Designing a helical minibinder against a PilZ domain-containing protein

The starting design was a 75-residue minibinder that rested its third and fourth helices against the target, a PilZ domain-containing protein from Oceanospirillaceae. Every structure and every effect on binding described here was computed, and none was measured.

Target sequence: MVSNPVNQREHPRFQPRQTISCQDLDGRISGRVMNLSESGFMLMSNAPSDVNESLIFRLELPLTPPHQITITSETIWCQKSSYSDEYGIGIQITQIDDLAYAALRRFLGDTNQATAA

Starting binder sequence: SKKIKKKLLKILKKFLKKNPDDPEFKAFIRELLGELEKNPEISFEEIVDKADDFADSNKAGPELHMAIFEAVERD

Co-folded model of the target and the binder:
């Protein structure tokens, strides 16, 4: 069932408590996920990506046990850090299979509910 | 915290001067400044999220977002 429209951001972004490593299948881009939602994420990477570039990423979700998912993405923006030789990359998820999507939603649900130690 | 809030105010004022001919950018920065100055319990994560969302639609947005993100995350 399609939910009611939301005018600003469709899916909230969450900052992971544990490092989520992220790398594309060709090994050119690797880094860590800085925020994550059902529809996209921000990556801090040692290499840039061009706007509109399509990439396949592997993400290591810190579930119990740890779970690697594969997603297809499009780069929305890329900005070099002022403090390091890293790049911030804004990424939209464009394709994700059912099992990977279920794992992603489980992770986000756990993160959203875990507000105290 | 007071330290992060002071950093964000400095960043926002710097960027406001940096882009004099972009009214959308100026309006967005003034919105963030207002939120920081009026709300002593403001969520810095909310400020970062707003800047992230803005970066999707404004050419100057990614640079602003990265500056805000790094101020909150690295301190």
């Amino acid at each position: 069932m399609v939910s009611n429209p939301v005018n600003q951001r469709e899916h909230p972004r969450f900052q992971p408590r544990q490092t989520i490593s992220c790398q594309d299948l060709d090994g050119r881009i690797s880094g860590r996920v800085m925020n994550l939602s059902e529809s996209g994420f921000m990556l801090m990477s040692n290499a840039p990506s061009d706007v509109n570039e399509s990439l396949i990423f592997r993400l290591e979700l810190p579930l119990t046990p740890p779970h690697q998912i594969t997603i297809t993405s499009e780069t929305i923006w890329c900005q070099k850090s002022s403090y390091s030789d890293e790049y911030g990359i804004g990424i939209q998820i464009t394709q994700i299979d059912d099992l990977a999507y279920a794992a992603l939603r489980r992770f986000l649900g756990d993160t959203n509910q875990a507000t105290a130690a | 915290s007071k330290k992060i809030k002071k950093k964000l105010l400095k960043i926002l004022k710097k960027f406001l001067k940096k882009n004099p001919d972009d009214p959308e950018f100026k309006a967005f920065i003034r919105e963030l400044l207002g939120e920081l100055e009026k709300n002593p319990e403001i969520s810095f994560e909310e400020i970062v999220d707003k800047a992230d969302d803005f970066a999707d639609s404004n050419k100057a947005g990614p640079e602003l977002h990265m500056a805000i993100f790094e101020a909150v995350e690295r301190d």

Helix 3 presented an acidic face, with D52 forming salt bridges to the target's R9 and R13 and a hydrogen bond to its N35. Beside it, D53 also paired with target R9, while A55 and D56 lay against target W77 and I76, respectively.

Helix 4 covered a largely hydrophobic patch on the target's strands. P62 rested on target W77 and Q79, E63 on Q79, H65 on M42 and W77, and F69 on M34 and M42. The binder's M66 sat among target M44, W77, Q79, S81 and G88. Further along, E70 reached a target loop, hydrogen bonding to S81 and leaning on Y83. Each candidate was built from, and compared with, the best design so far, called the reference.

1. The interface after D53E/A55L was predicted to be much less stable. D53 had paired with the target's R9 and A55 had fitted against its W77, but the candidate could not be placed reliably on the target. Both replacements lengthened a side chain, so crowding at the tryptophan or a misplaced carboxylate was plausible, though the two could not be separated.

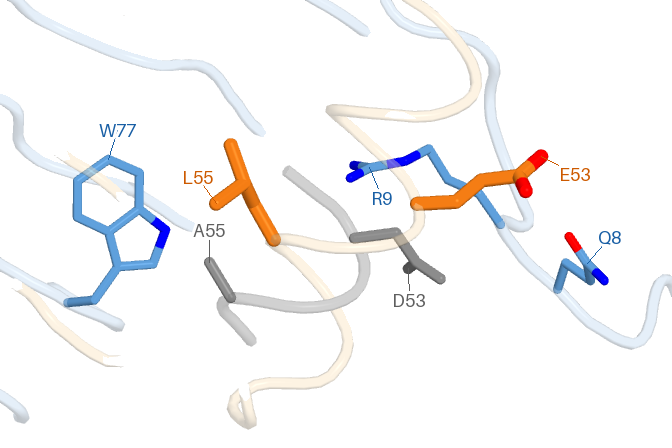
D53E/A55L laid onto the earlier design's pose near target Q8, R9 and W77, with old side chains in gray, new ones in orange and target residues in blue. The close-ups each come from a single predicted structure, whose polar contacts are dashed; the text counts only contacts that most of the models share.

2. With D52W/P62S/E63Q, the complex was expected to form less readily. No dependable binding arrangement emerged. The candidate put a bulky ring where aspartate had engaged the target's R9, R13 and N35, and gave up the proline ring that had rested on target W77 and Q79. Either could have mattered, as could the milder change at 63.

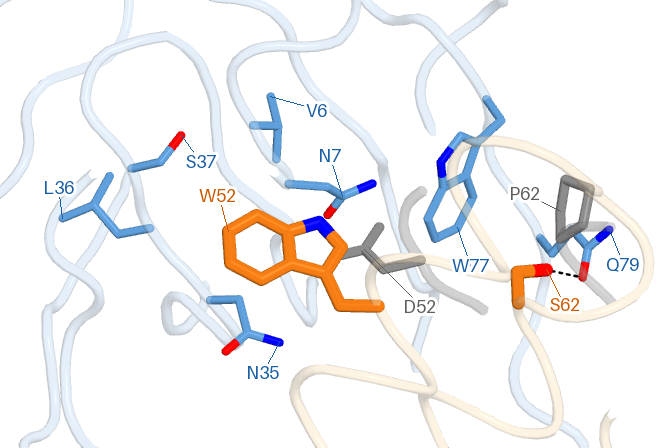
D52W and P62S, with target residues including N35, W77 and Q79.

3. The A55V/D56W/F69Y candidate was predicted to bind far worse. All three positions had touched the target, at W77, I76 and the M34/M42 pair respectively, and all three grew. Its position on the target was left uncertain, so I could only infer that the surface had little room for this much added bulk, or for a hydroxyl beside the methionines.

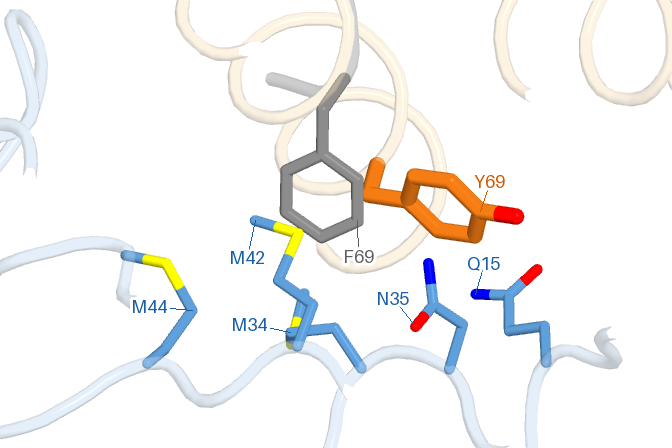
F69Y beside target Q15, M34, N35, M42 and M44.

4. Carrying E70Y alone, the binder was modelled as binding far worse than the reference. Glutamate had both hydrogen bonded to the target's S81 and lain against its Y83, whereas the tyrosine version found no convincing way to dock. An aromatic partner for Y83 might look attractive, but this loop seemed better served by a slender, flexible side chain with a hydrogen-bond acceptor at its tip.

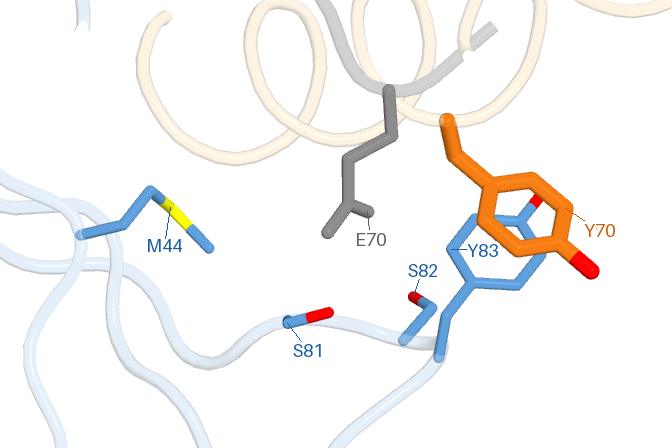
E70Y laid onto the earlier design's pose, near target M44, S81, S82 and Y83.

5. For E63S, the computed interface was poorer than that of the reference. Glutamate had lain along the target's Q79, which the short serine only grazed. The simplest reading was that position 63 needed enough length to cover that glutamine.

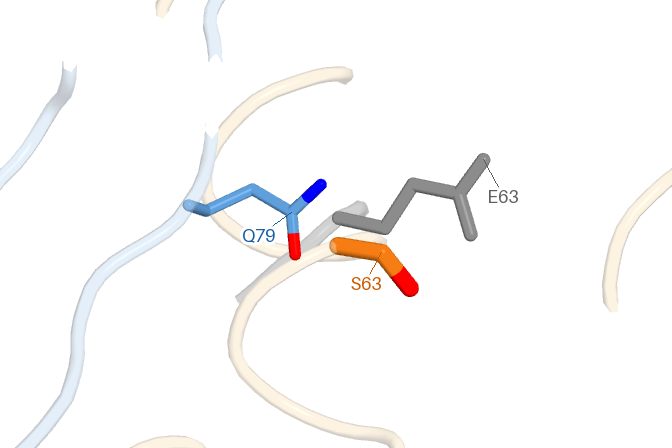
E63S next to target Q79.

6. Relative to the reference, D49L/F69L lowered predicted affinity. D49 had been at the fringe of the target's R9 and R13, and F69 had covered its M34 and M42. The new contacts could not be established with any certainty. Losing a charge near the arginines and losing an aromatic face, which pairs well with methionine sulfur, were both possible causes.

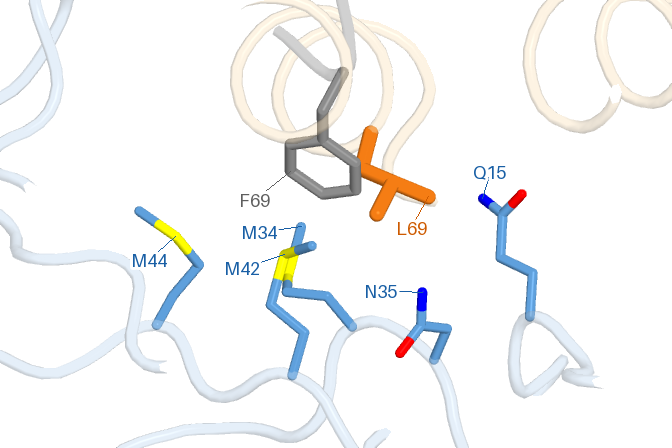
F69L with target Q15, M34, N35, M42 and M44.

7. After D56E/E63K/E70L, the modelled interface was far less stable. The original residues had touched the target's I76, Q79 and S81/Y83 loop, respectively, and the candidate did not settle into a credible complex. Leucine could not supply the hydrogen bond to S81, which echoed the result with E70Y, but the other two replacements prevented a firm assignment.

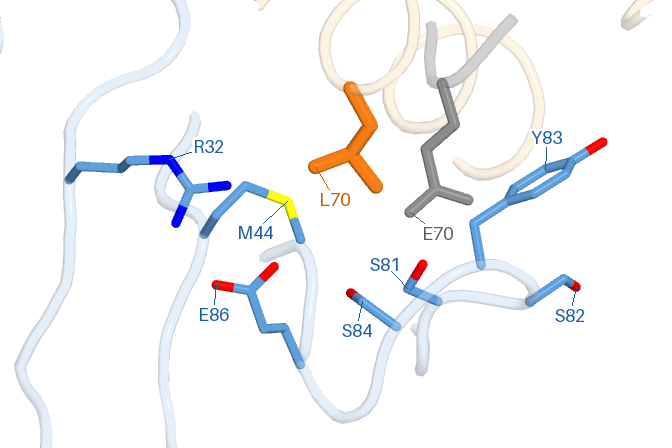
E70L among target residues including M44, S81, S82 and Y83.

8. With E45Q/D52E, the complex was expected to form much less readily. E45 had only brushed the target's Q15, while D52 had sat among its R9, R13 and N35. No trustworthy placement was found. Glutamate preserved the charge at 52, so charge there was apparently not sufficient, although the change at 45 might also have contributed.

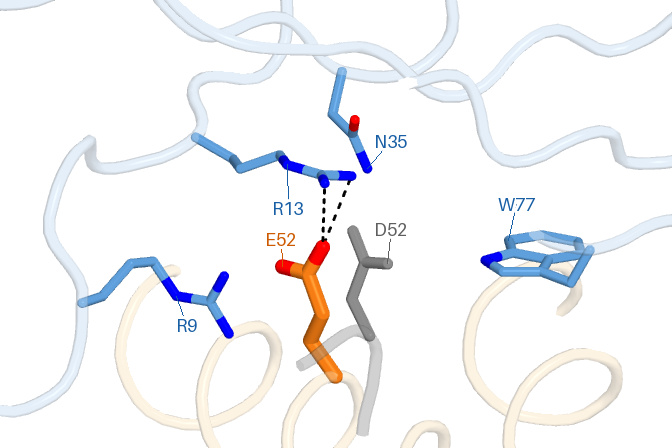
D52E with target R9, R13, N35 and W77.

9. The P62N candidate was predicted to bind about as well as the reference, and was not kept. Asparagine stayed on the target's W77 but lost Q79, and the binder shifted. Binder I11, H65 and E70 gained contacts with target Y83, M34 and M44, respectively. Meanwhile D53 lost its salt bridge to target R9, and A55 and D56 left W77 and I76. The gains and losses appeared to cancel.

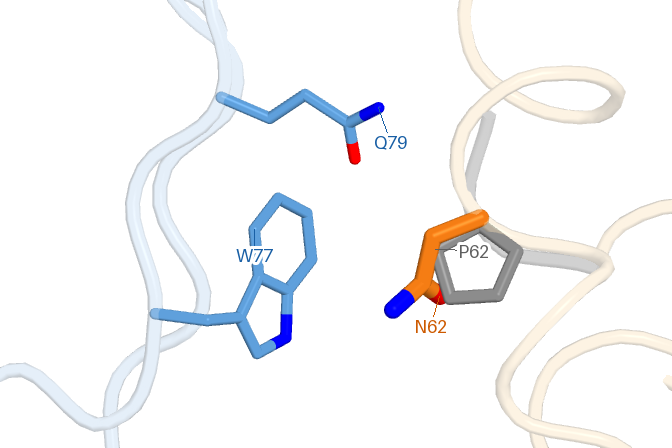
P62N near target W77 and Q79, with the old binder laid onto the new pose.

10. Carrying H65W/E70N/E73S, the binder fell far below the reference in predicted binding, and its placement was unresolved. Tryptophan may have been too large for the histidine's spot on target M42 and W77, and asparagine too short to reach target S81. E73 had made no lasting contact, making it the least obvious suspect.

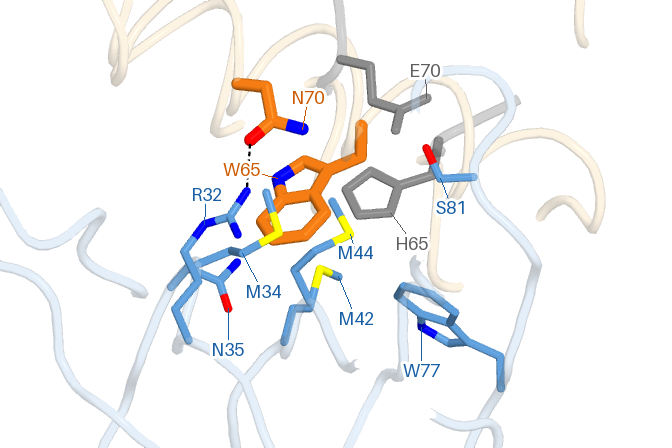
H65W and E70N, with target residues including M42, M44, W77 and S81.

11. For D52Q, the computed interface was far better, and this candidate became the reference. Glutamine gave up the salt bridges to the target's R9 and R13, kept the hydrogen bond to N35, and lay against R13 and M42. Around it, binder D49 and D53 formed salt bridges with target R13 and D56 hydrogen bonded to W77, although H65 lost touch with M42. A neutral amide probably suited this spot at the edge of the hydrophobic patch better than a carboxylate, leaving the neighbouring aspartates to satisfy the arginine.

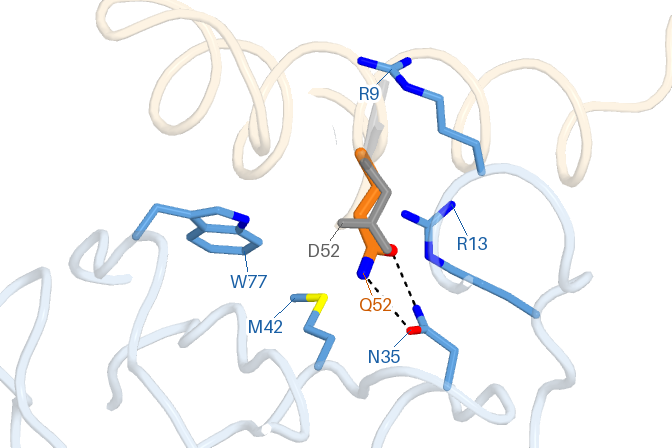
D52Q with target R9, R13, N35, M42 and W77.

12. Against the new reference, E45Q/Q52E/E73R sharply lowered predicted affinity, and no well-defined complex remained. E45 and E73 had been marginal, both near the target's Q15 and the latter also near its M34. Glutamate has almost the shape of glutamine, so the result fitted a penalty for charge at 52. However, both candidates with E52 also carried E45Q, which left that inference unproven.

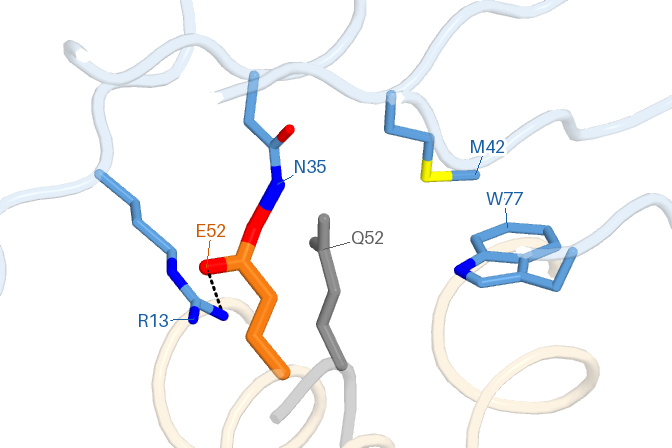
Q52E with target R13, N35, M42 and W77.

13. The interface after G34S/K59R was predicted to be more stable, and both replacements were carried forward. Neither binder position, 34 in helix 2 or 59 in a loop, held a persistent contact with the target before or after. The contacts therefore did not explain the gain, though replacing a helical glycine can steady a fold.

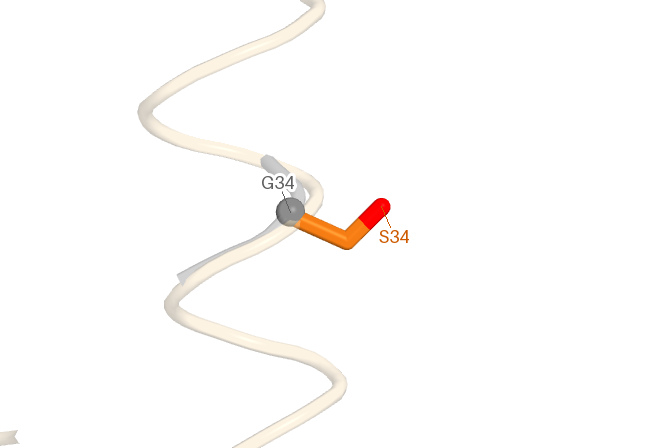
G34S, with no target residue close enough to be drawn.

14. With E63K, the complex was expected to form about as readily as before, so the reference stood. Lysine lay along the target's Q79 just as glutamate had. Since reversing the charge made little difference while shortening to serine had hurt, length seemed to be what counted here.

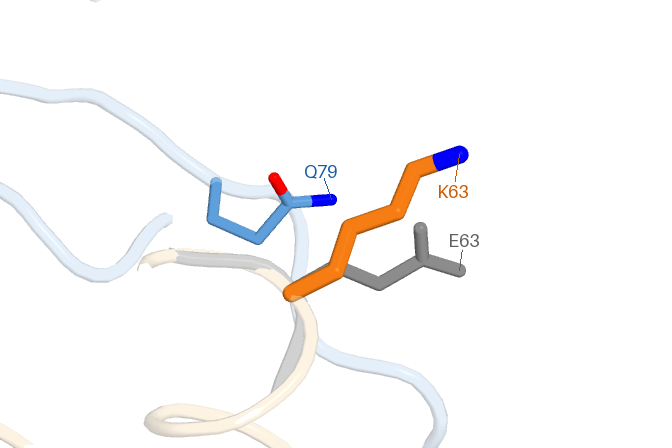
E63K next to target Q79.

15. The D49W/R74Y candidate was predicted to bind far worse. D49 had held the target's R13 through a salt bridge and a backbone hydrogen bond, whereas tryptophan merely lay against R13 and F14. At 74, tyrosine kept the arginine's contact with target Y83 and added a hydrogen bond to target R32. I suspected that the lost polar grip on R13 outweighed the new contacts, though neither replacement was tried alone.

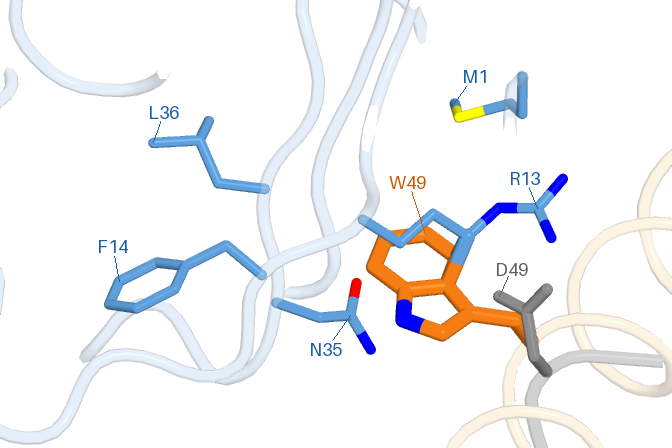
D49W with target residues including R13, F14 and N35.

16. Carrying Q52L/H65Y/F69I, the binder was modelled as binding far worse than the reference. Leucine still touched the target's R13 and N35 but lost the hydrogen bond and the contact with M42. Tyrosine lay on target M42 and W77, as histidine did in this reference, while isoleucine left M34 and hardly reached M42. Binder D49 also lost its backbone hydrogen bond to R13. The changes at 52 and 69 thus looked the likelier causes.

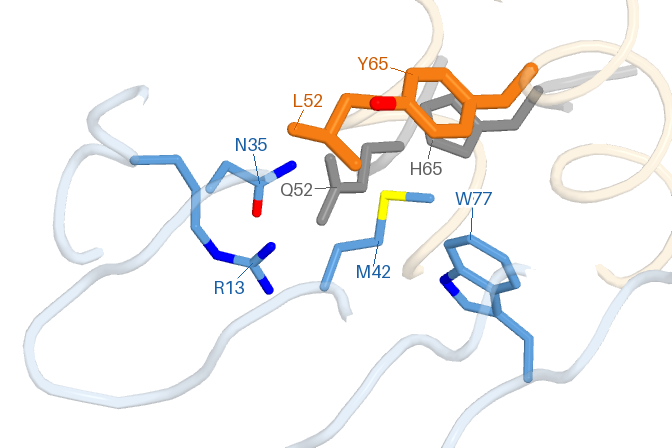
Q52L and H65Y with target R13, N35, M42 and W77.

17. For E45R/D53E/E70A, the computed interface was far poorer. Arginine made new hydrogen bonds to the backbone of the target's Q15 and P16, but came close to the like charge of its R17. E53 lost the salt bridge to target R13, and A70 let go of S81, S82 and Y83. The binder shifted, bringing its K14 and F15 onto Y83 and its V48 onto Q15, while D49 lost its bonds to R13 and Q52 left M42. The new contacts apparently could not repay the loss of polar anchors on both helices.

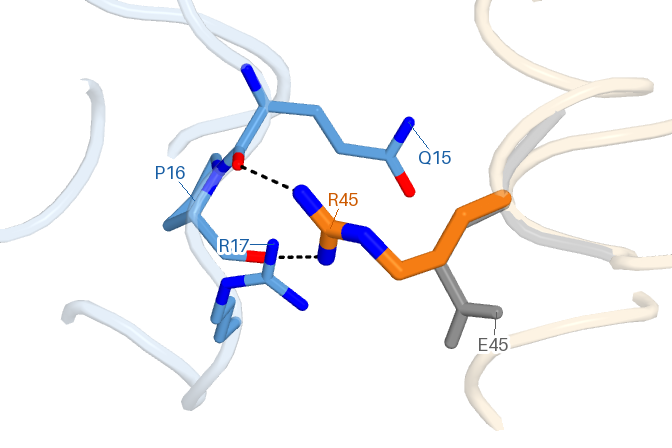
E45R near target Q15, P16 and R17, with the old binder laid onto the new pose.

18. Relative to the reference, I4L/E63K/H65F raised predicted affinity, and all three replacements were kept. Position 4, in helix 1, stayed clear of the target, and K63 lay on its Q79. Phenylalanine took over the histidine's contacts with target M42 and W77, while binder Q52 slipped off M42. As E63K alone had been neutral, a nonpolar ring against methionine and tryptophan was the most appealing explanation, but an indirect effect of I4L could not be excluded.

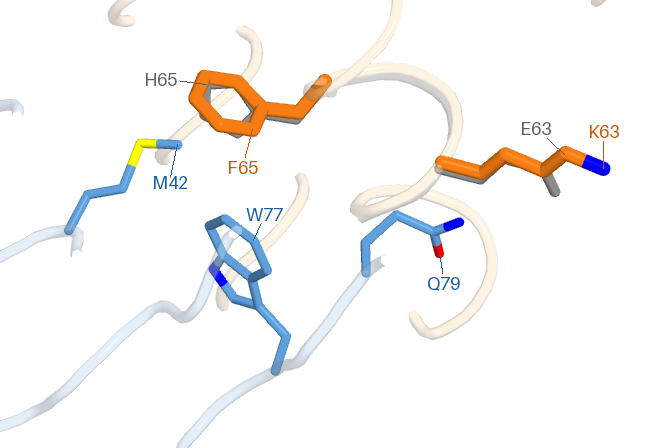
H65F and E63K with target M42, W77 and Q79.

This last candidate was the best overall, carrying I4L/G34S/D52Q/K59R/E63K/H65F. Its interface was modelled with confidence, and it was predicted to bind far better than the starting design.

Final binder sequence: SKKLKKKLLKILKKFLKKNPDDPEFKAFIRELLSELEKNPEISFEEIVDKAQDFADSNRAGPKLFMAIFEAVERD

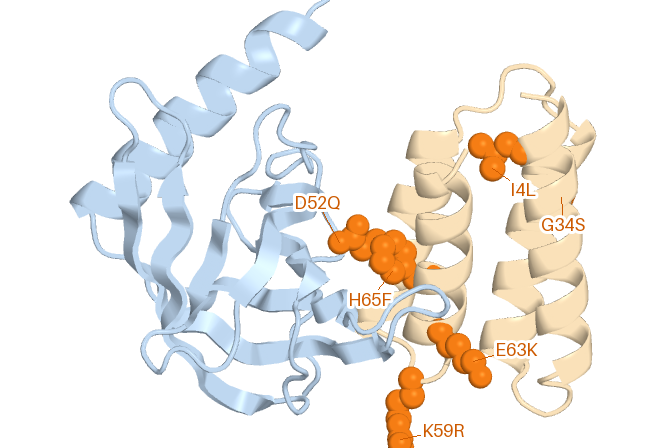
The final complex, with the target in pale blue, the binder in pale orange and side chains that differ from the start as orange spheres.

The predictions favored a hydrophobic centre with polar anchors on either side. The centre consisted of binder F65, M66 and F69 on the target's M34, M42, M44 and W77, with the small A55 and P62 also against W77. M66 made the broadest contact but was never varied. On helix 3, the preference was for a neutral glutamine at 52 hydrogen bonding to target N35, with aspartates at 49, 53 and 56 around target R13. On helix 4, it was for a long side chain of either charge at 63 on target Q79, and glutamate at 70 on the S81 to Y83 loop, where binder R74 also lay against Y83.

The clearest things to avoid, by these predictions, were aspartate at 52, serine at 63 and tyrosine at 70. Other replacements of E70 or F69, glutamate at 52 or 53, larger residues at 55, and tryptophan at 49, 52, 56 or 65 also appeared only in candidates predicted to bind worse, but always alongside other changes, so those warnings were less certain.